# Side-chain chemistry of a nanobody interface with an archaeal ArsR family regulator

A binder for this site on an archaeal ArsR family transcriptional regulator faces a chemically mixed surface. Acidic and basic side chains lie among small hydrophobic patches, on both helices and loops, so nonpolar surface must be covered without leaving charged or polar groups unpartnered. All structures and effects described here are computed, and none rests on a binding measurement.

Target sequence: MPGEIRLKDVLSMGRLERIVMEYFIKNISVGEIIALIELREEVKRRASRGEKDLVPELDDVVIEREVSRVISRLITAGYLEYKGGVYNLSKPLIEELKKKLGRLDPGIPKNMESLA

Starting nanobody: QVQLVESGGGLVQAGGSLRLSCAVSGRTFSISSMGWFRQAPGKEREFVATIDRSDGYTLYADSVKGRFTISRDTAKNMVFLQMNSLKIEDTALYYCAVSRRPILFPSGVEKRMDYWGQGTQVTVSS

Co-folded model of the target and the binder:
């Protein structure tokens, strides 16, 4: 189905896009400000472990800009939704997760390879 | 209500360069991504490169990385493909295409494109 939104698409995305998607697959719905702070800190944690090329510079403003650009592309493509200051995993992905897991427990890590 | 016109194709020797242009007109406000594809005789059309209209995020097919550069001019609604170090296997009909959606990964890109040009021929000789 061309254009269909699926969990397996996440495995084909770039590294920063996957980090953002895995964050929302884990947390489902998160306020805009909190999401940007937590994703910025995740990028920094990844850099401390050797992934220093996720963003052009390890500066807070640069990281937030790049994360915001990724989130905007994901919203426009239908993987995320934004409403009332809150980012949400899109409904098609929520439904796919419910089918595969039986229920959703926000904040619990999920293995993308087994879910795809 | 989007029209695409490619130009810049031609005959070039291996190792040479060409620059393709695509003019996009009509209802362009809704366009999020622009790209290039190619089809060699007897082969399926393949993804070459895409660029995000708003932030310039690019994707390339592995076969062209390091040799081809996609760019855009948002004020003129144009997309370009600079092709360097051309090889005989780059010979193909090159298409411009655009999508109303961002292109996030290299697989299945052709199916996500909404409007297509008619193509411009690139022929690389030895």
């Amino acid at each position: 189905m061309p254009g269909e939104i699926r969990l397996k698409d996440v495995l084909s995305m770039g590294r920063l896009e996957r980090i953002v998607m895995e964050y929302f697959i884990k947390n489902i719905s998160v306020g805009e400000i909190i999401a940007l702070i937590e994703l910025r800190e995740e990028v920094k944690r990844r850099a401390s472990r050797g992934e220093k090329d996720l963003v052009p510079e390890l500066d807070d403003v640069v990281i937030e800009r790049e994360v915001s650009r990724v989130i905007s592309r994901l919203i426009t493509a239908g993987y995320l939704e934004y409403k009332g200051g809150v980012y949400n995993l899109s409904k098609p992905l929520i439904e796919e997760l419910k089918k595969k897991l039986g229920r959703l427990d926000p904040g619990i890590p999920k293995n993308m390879e087994s879910l795809a | 209500q989007v029209q695409l016109v490619e130009s810049g194709g031609g005959l070039v020797q291996a190792g040479g360069s060409l620059r393709l242009s695509c003019a996009v007109s009509g209802r362009t406000f809704s366009i999020s991504s622009m790209g290039w594809f190619r089809q060699a005789p007897g082969k399926e059309r393949e993804f070459v490169a895409t660029i995000d209209r708003s932030d310039g995020y690019t994707l390339y097919a592995d076969s062209v990385k390091g040799r081809f550069t996609i760019s855009r001019d948002t004020a003129k609604n144009m997309v370009f493909l600079q092709m360097n170090s051309l090889k005989i296997e780059d010979t193909a009909l090159y298409y411009c295409a655009v999508s109303r959606r961002p292109i996030l990964f290299p697989s299945g890109v052709e199916k996500r494109m909404d409007y297509w040009g008619q193509g411009t021929q690139v022929t690389v000789s030895s």

Numbering runs sequentially along each chain and follows no antibody scheme. Initially, the binder's CDR2 meets target Arg73 through a salt bridge from Asp55 and contact from Tyr57. In CDR3, Arg101 hydrogen-bonds to the backbone of target Gly3, while Pro102, Leu104 and Phe105 cover parts of the target's helices and adjoining loops.

Mutations always refer to the binder. Each candidate is built on, and compared with, the best design so far, called the working design.

## Contacts along the target's helices

The first candidate carries Y57Q, replacing the CDR2 tyrosine that rests against target Arg73. It is expected to be a weaker binder, and no reliable complex emerges. An aromatic ring offers arginine a flat face that a flexible glutamine probably cannot replace.

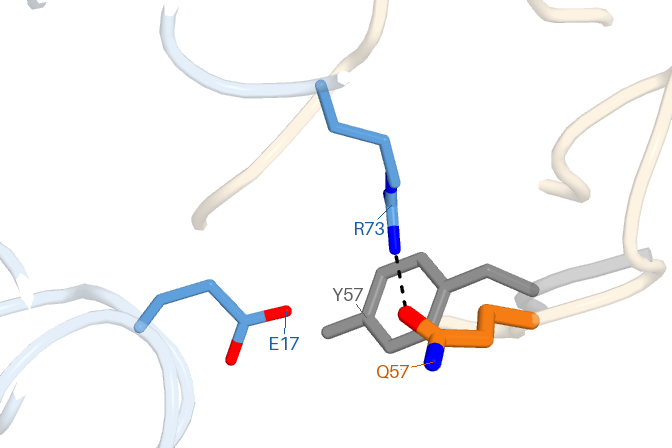
Y57Q beside target Glu17 and Arg73, with the old side chain in gray, the new one in orange and target residues in blue. In every panel, a dashed line is a polar contact in that particular model; the text counts only contacts that most of the models share.

F105Y adds a hydroxyl to the CDR3 ring that contacts target Asp9, Ser12 and Met13. The calculation disfavors it and leaves its placement uncertain. The ring may already fill the available room, or the hydroxyl may point where it finds no partner.

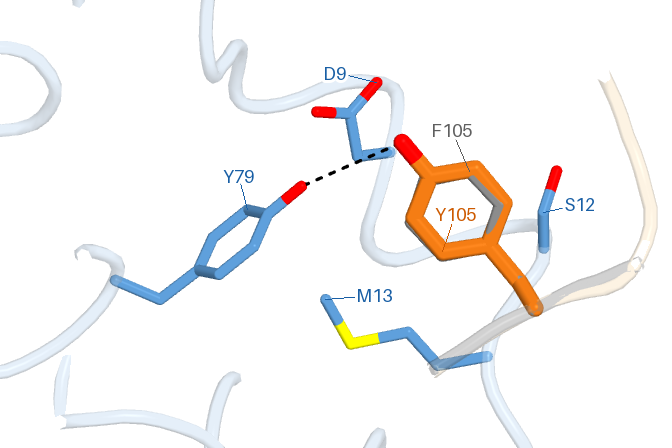
F105Y with target Asp9, Ser12, Met13 and Tyr79.

P102A/G108D alters a proline lying against target Thr76 and Ala77 and a glycine with no lasting target contact. This candidate is expected to be a much stronger binder and becomes the working design. Ala102 keeps both contacts, adds target Arg73 and forms a backbone-to-backbone hydrogen bond with Thr76, while Asp108 remains unengaged. Binder Leu104 also reaches target Leu74, and binder Arg112 gains a salt bridge with target Asp9. Removing proline frees a backbone NH and may let the loop settle closer, although the two mutations cannot be credited separately.

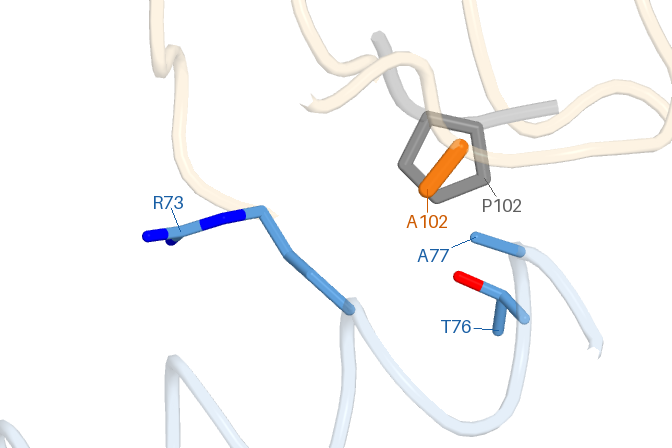
P102A with target Arg73, Thr76 and Ala77.

In S33D/F105G, a CDR1 serine without a persistent target contact becomes acidic, and the ring over target Asp9, Ser12 and Met13 is removed. The pair is predicted to weaken binding greatly, and the model finds no dependable arrangement. Glycine may leave a gap and loosen CDR3, but the new charge could also be responsible.

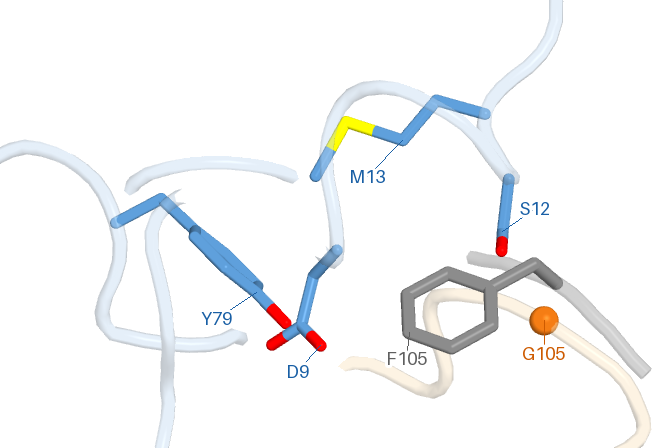
F105G, laid onto the earlier design's pose, with target Asp9, Ser12, Met13 and Tyr79.

## CDR3 and the target's N-terminal segment

D52Y/R112F puts aromatic rings in place of an aspartate that grazes target Arg73 and the arginine paired with target Asp9. The calculation disfavors this candidate. Tyr52 contacts target Arg73 and Thr76, hydrogen-bonding to the latter, Phe112 lies against target Gly3, and binder Arg101 gains a hydrogen bond to the backbone of target Ala77. These additions apparently fail to make up for what is lost, plausibly the salt bridge.

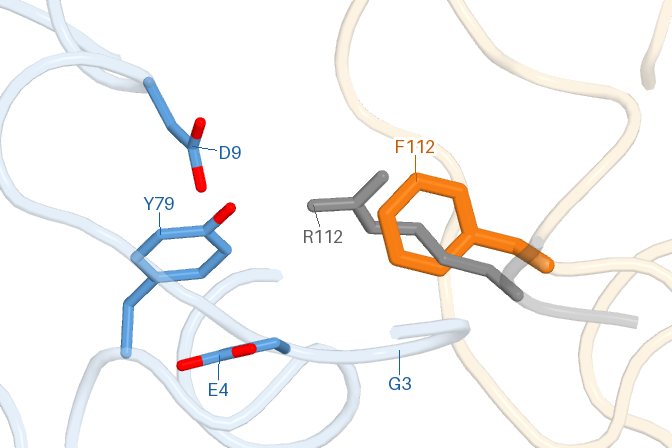
R112F with target Gly3, Glu4, Asp9 and Tyr79.

With F105W/R112W, tryptophan replaces both the phenylalanine over target Asp9, Ser12 and Met13 and the arginine bridging to Asp9. A much weaker binder is expected, with no well-defined docking. Crowding by the indoles and loss of the charge pair are both reasonable explanations.

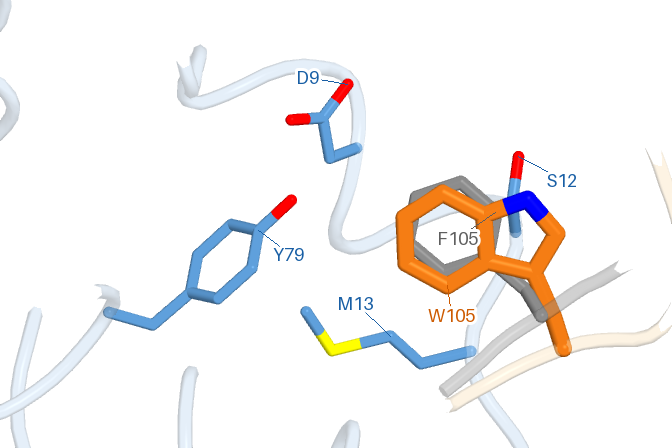
F105W with target Asp9, Ser12, Met13 and Tyr79.

R101V/A102D changes the arginine that touches target Gly3 and bonds to its backbone, together with the alanine set against target Arg73, Thr76 and Ala77. It is strongly disfavored by the calculation, which cannot place it reliably. Valine has no side-chain hydrogen-bond donor, and aspartate may be costly to bury so close to the helix, even near an arginine.

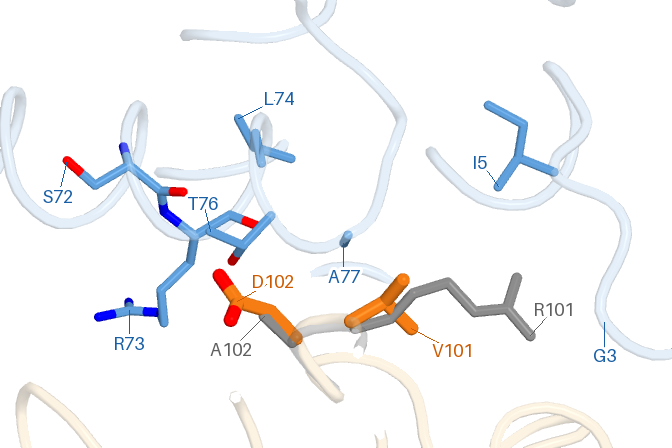
R101V/A102D, laid onto the earlier design's pose, with target Gly3, Ile5, Ser72, Arg73, Leu74, Thr76 and Ala77.

R101N changes only the arginine bonded to target Gly3. It is predicted to weaken binding sharply. Asn101 merely brushes target Met1, Pro2 and Thr76, the binder shifts, and the salt bridge from binder Arg112 to target Asp9 disappears. This single mutation suggests that Arg101 helps position the whole loop, using a reach and charge that asparagine lacks.

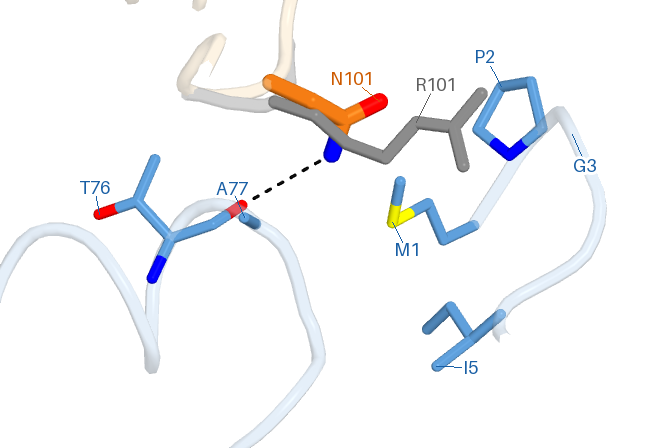
R101N with target Met1, Pro2, Gly3, Ile5, Thr76 and Ala77.

R101K/R112G substitutes lysine for the arginine at target Gly3 and removes the side chain paired with target Asp9. The candidate is expected to be a far weaker binder, and its orientation is unresolved. Lysine keeps the charge but lacks arginine's planar array of donors. Because the salt bridge is removed too, lysine's own effect is unknown.

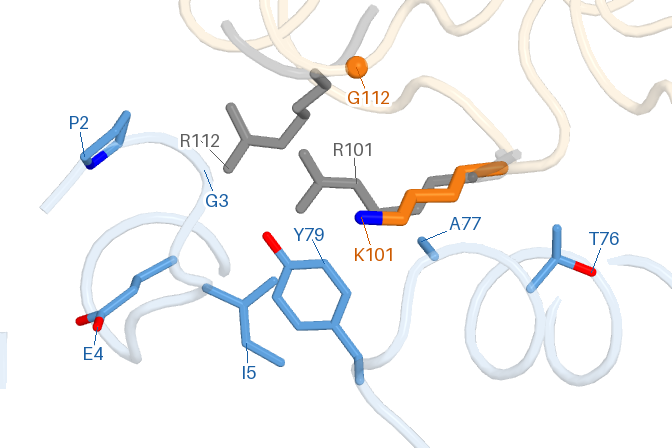
R101K/R112G with target Pro2, Gly3, Glu4, Ile5, Thr76, Ala77 and Tyr79.

## The surface near target Ser12 and Pro2

F105T exchanges the ring contacting target Asp9, Ser12 and Met13 for a small, hydroxyl-bearing side chain. The mutation is predicted to strengthen binding and enters the working design. Thr105 stays against Asp9 and hydrogen-bonds to Ser12, as binder Ser107 now also does. Binder Tyr57 and Leu104 gain contact with target Glu17, although Leu104 leaves target Ala77 and Tyr79. A short polar group seems to suit this patch better than a ring, whose hydroxyl in the tyrosine variant would sit much farther from the backbone.

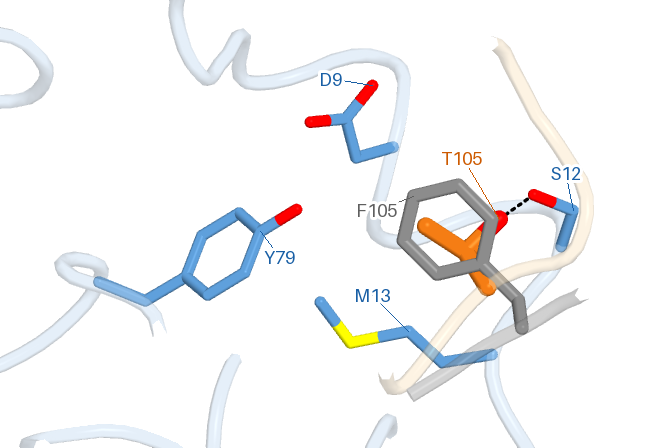
F105T with target Asp9, Ser12, Met13 and Tyr79.

S32G/T105P changes a CDR1 serine at the fringe of target Thr76 and the threonine that meets target Asp9 and Ser12. The calculation strongly disfavors it and gives no trustworthy complex. Proline removes the hydroxyl and constrains the CDR3 backbone, while glycine may make CDR1 more mobile.

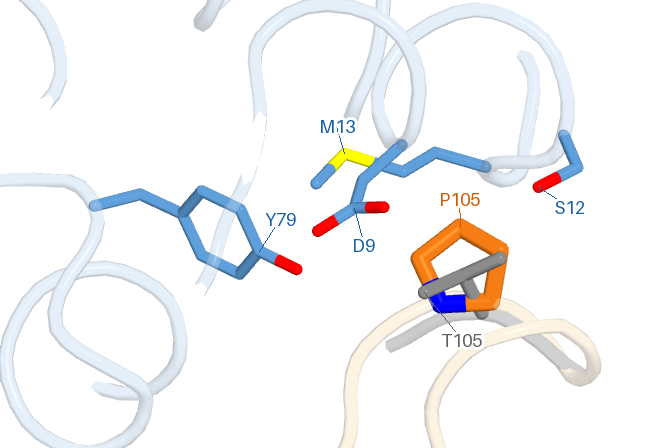
T105P, laid onto the earlier design's pose, with target Asp9, Ser12, Met13 and Tyr79.

F29S/K111A shortens a CDR1 phenylalanine that has no consistent target contact and a lysine touching target Pro2. This candidate is expected to be a stronger binder, and both mutations are carried forward. Ser29 remains unengaged, Ala111 still touches Pro2, and binder Asp108 gains a hydrogen bond to the backbone of target Gly3. Trimming the lysine may allow a closer approach, but an indirect effect of Ser29 cannot be excluded.

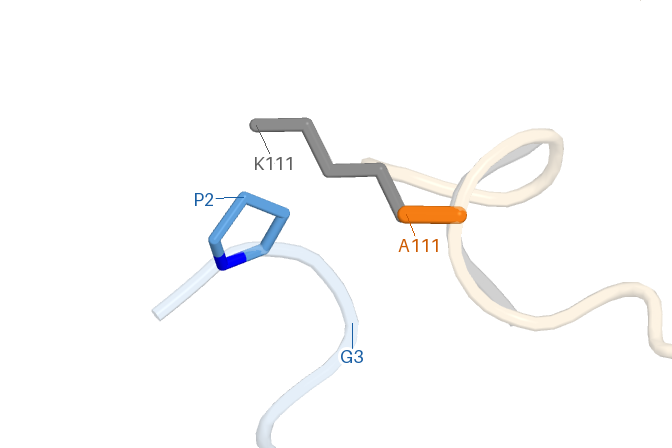
K111A with target Pro2 and Gly3.

## The Arg73 patch and the surrounding loops

Y57F/L104M modifies two residues that both contact target Glu17 and Arg73, with the leucine also touching target Leu74. The pair is favored by the calculation and joins the working design. Phe57 keeps the tyrosine's contacts, suggesting that the hydroxyl is dispensable. Met104 keeps those of leucine and also reaches target Tyr79. Its longer, unbranched chain may fit this surface better, though neither mutation is examined alone.

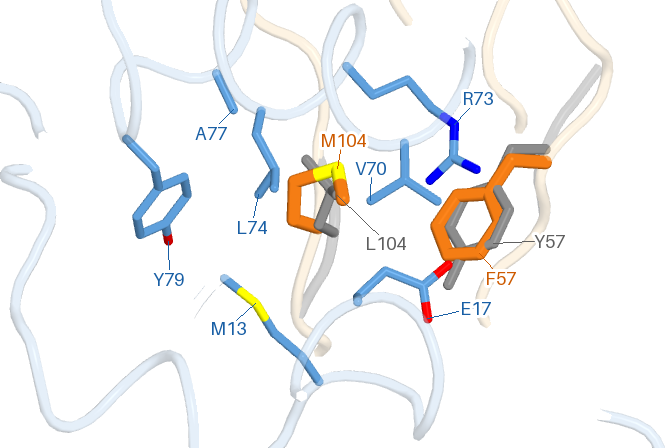
Y57F/L104M with target Met13, Glu17, Val70, Arg73, Leu74, Ala77 and Tyr79.

D55Y/T105L replaces the aspartate that touches target Arg69 and pairs with Arg73, along with the threonine that touches target Asp9 and bonds to Ser12. A large loss of binding strength is predicted, and no clear binding mode remains. A salt bridge and a hydrogen bond are both given up for bulk, and either loss could matter.

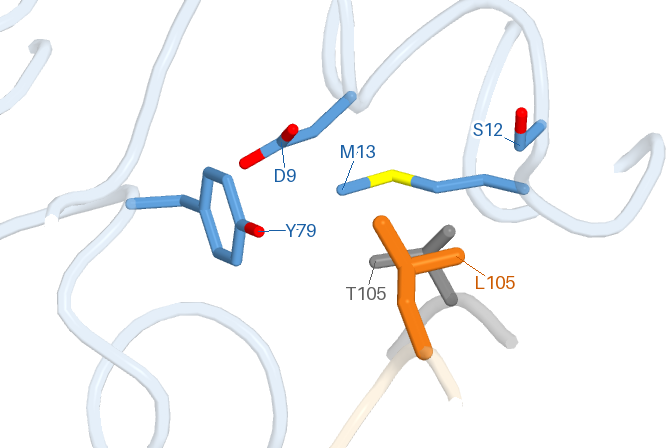
T105L with target Asp9, Ser12, Met13 and Tyr79.

S32L enlarges the serine that only skims target Thr76. The candidate is expected to be a much weaker binder. Leu32 makes fuller contact with Thr76, so the contacts do not explain the outcome. The larger side chain might disturb the neighboring binder loops.

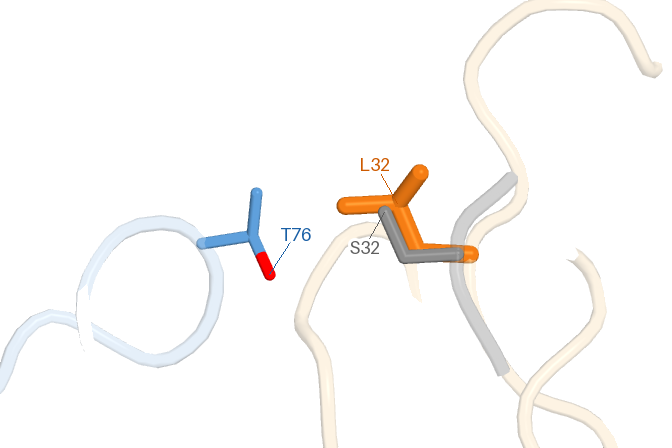
S32L with target Thr76.

D55G/A111I removes the carboxylate beside target Arg69 and Arg73 and enlarges the alanine against target Pro2. The calculation strongly disfavors the pair and does not settle on a complex. Loss of the Arg73 salt bridge is a likely cause, and the branched isoleucine may also crowd the target's N-terminus.

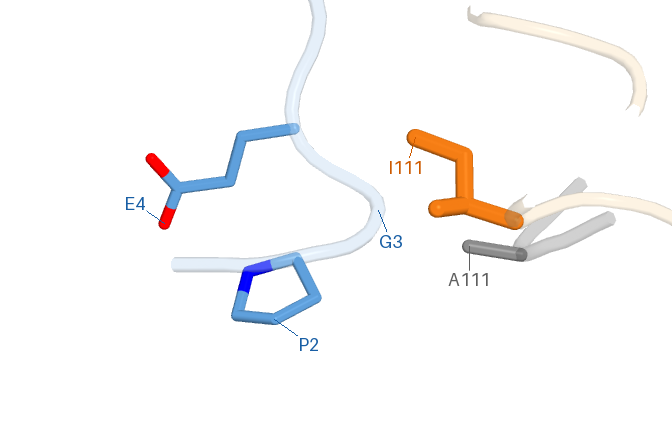
A111I with target Pro2, Gly3 and Glu4.

R101G/R112A truncates two CDR3 arginines. Arg101 bonds to the backbone of target Gly3, and Arg112 by now lies against Gly3, hydrogen-bonds to the Gly3 and Glu4 backbone and to Tyr79, and pairs with Asp9. The mutations are predicted to weaken binding greatly, leaving no credible placement. Neither small residue can rebuild this network, which probably secures CDR3 to the target's N-terminal segment.

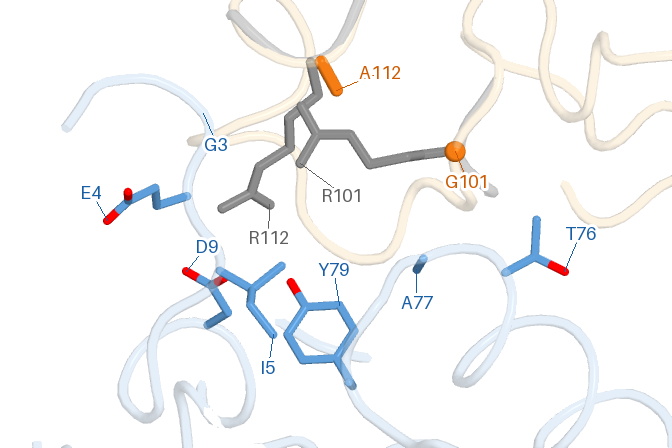
R101G/R112A, laid onto the earlier design's pose, with target Gly3, Glu4, Ile5, Asp9, Thr76, Ala77 and Tyr79.

## The complete interface

The best design overall is the one produced by Y57F/L104M, carrying F29S/Y57F/P102A/L104M/F105T/G108D/K111A relative to the start. It is expected to be a much stronger binder than the starting nanobody, and its interface is modelled with confidence.

Final nanobody: QVQLVESGGGLVQAGGSLRLSCAVSGRTSSISSMGWFRQAPGKEREFVATIDRSDGFTLYADSVKGRFTISRDTAKNMVFLQMNSLKIEDTALYYCAVSRRAIMTPSDVEARMDYWGQGTQVTVSS

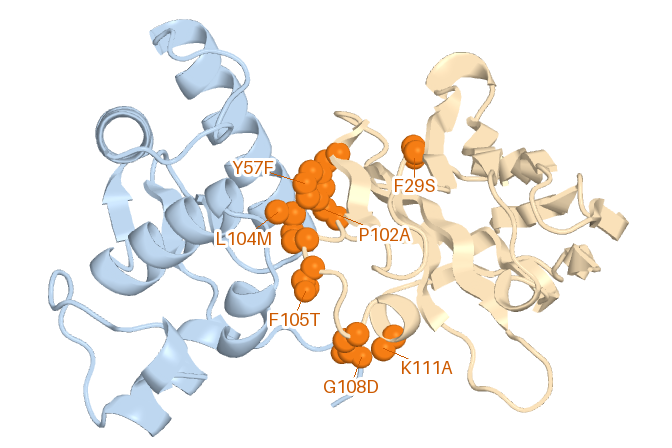
The final complex, with the target in pale blue, the binder in pale orange and side chains that differ from the start as orange spheres.

## What this target wants from a binder

At the target's N-terminal segment, the predictions favor long, positively charged hydrogen-bond donors: binder Arg101 for the Gly3 backbone, and Arg112 for Asp9 and the nearby polar groups. Every candidate replacing either is disfavored, although only position 101 is changed alone. Binder Asp108 and a small Ala111 complete this contact.

Around target Arg73, the favored arrangement has a carboxylate at binder position 55 and an aromatic ring at 57. Alanine at 102 fits close to target Thr76 and Ala77, and a flexible hydrophobic methionine at 104 extends to target Leu74 and Tyr79. Target Ser12 is best served by short hydroxyl-bearing side chains, binder Thr105 and Ser107.

The predictions argue against large rings at binder position 105, leucine at 32, glutamine at 57 and trading the salt bridges for bulk. Several of these preferences come from paired mutations and are tentative, but together they favor preserved polar anchors and a close fit over added contact alone.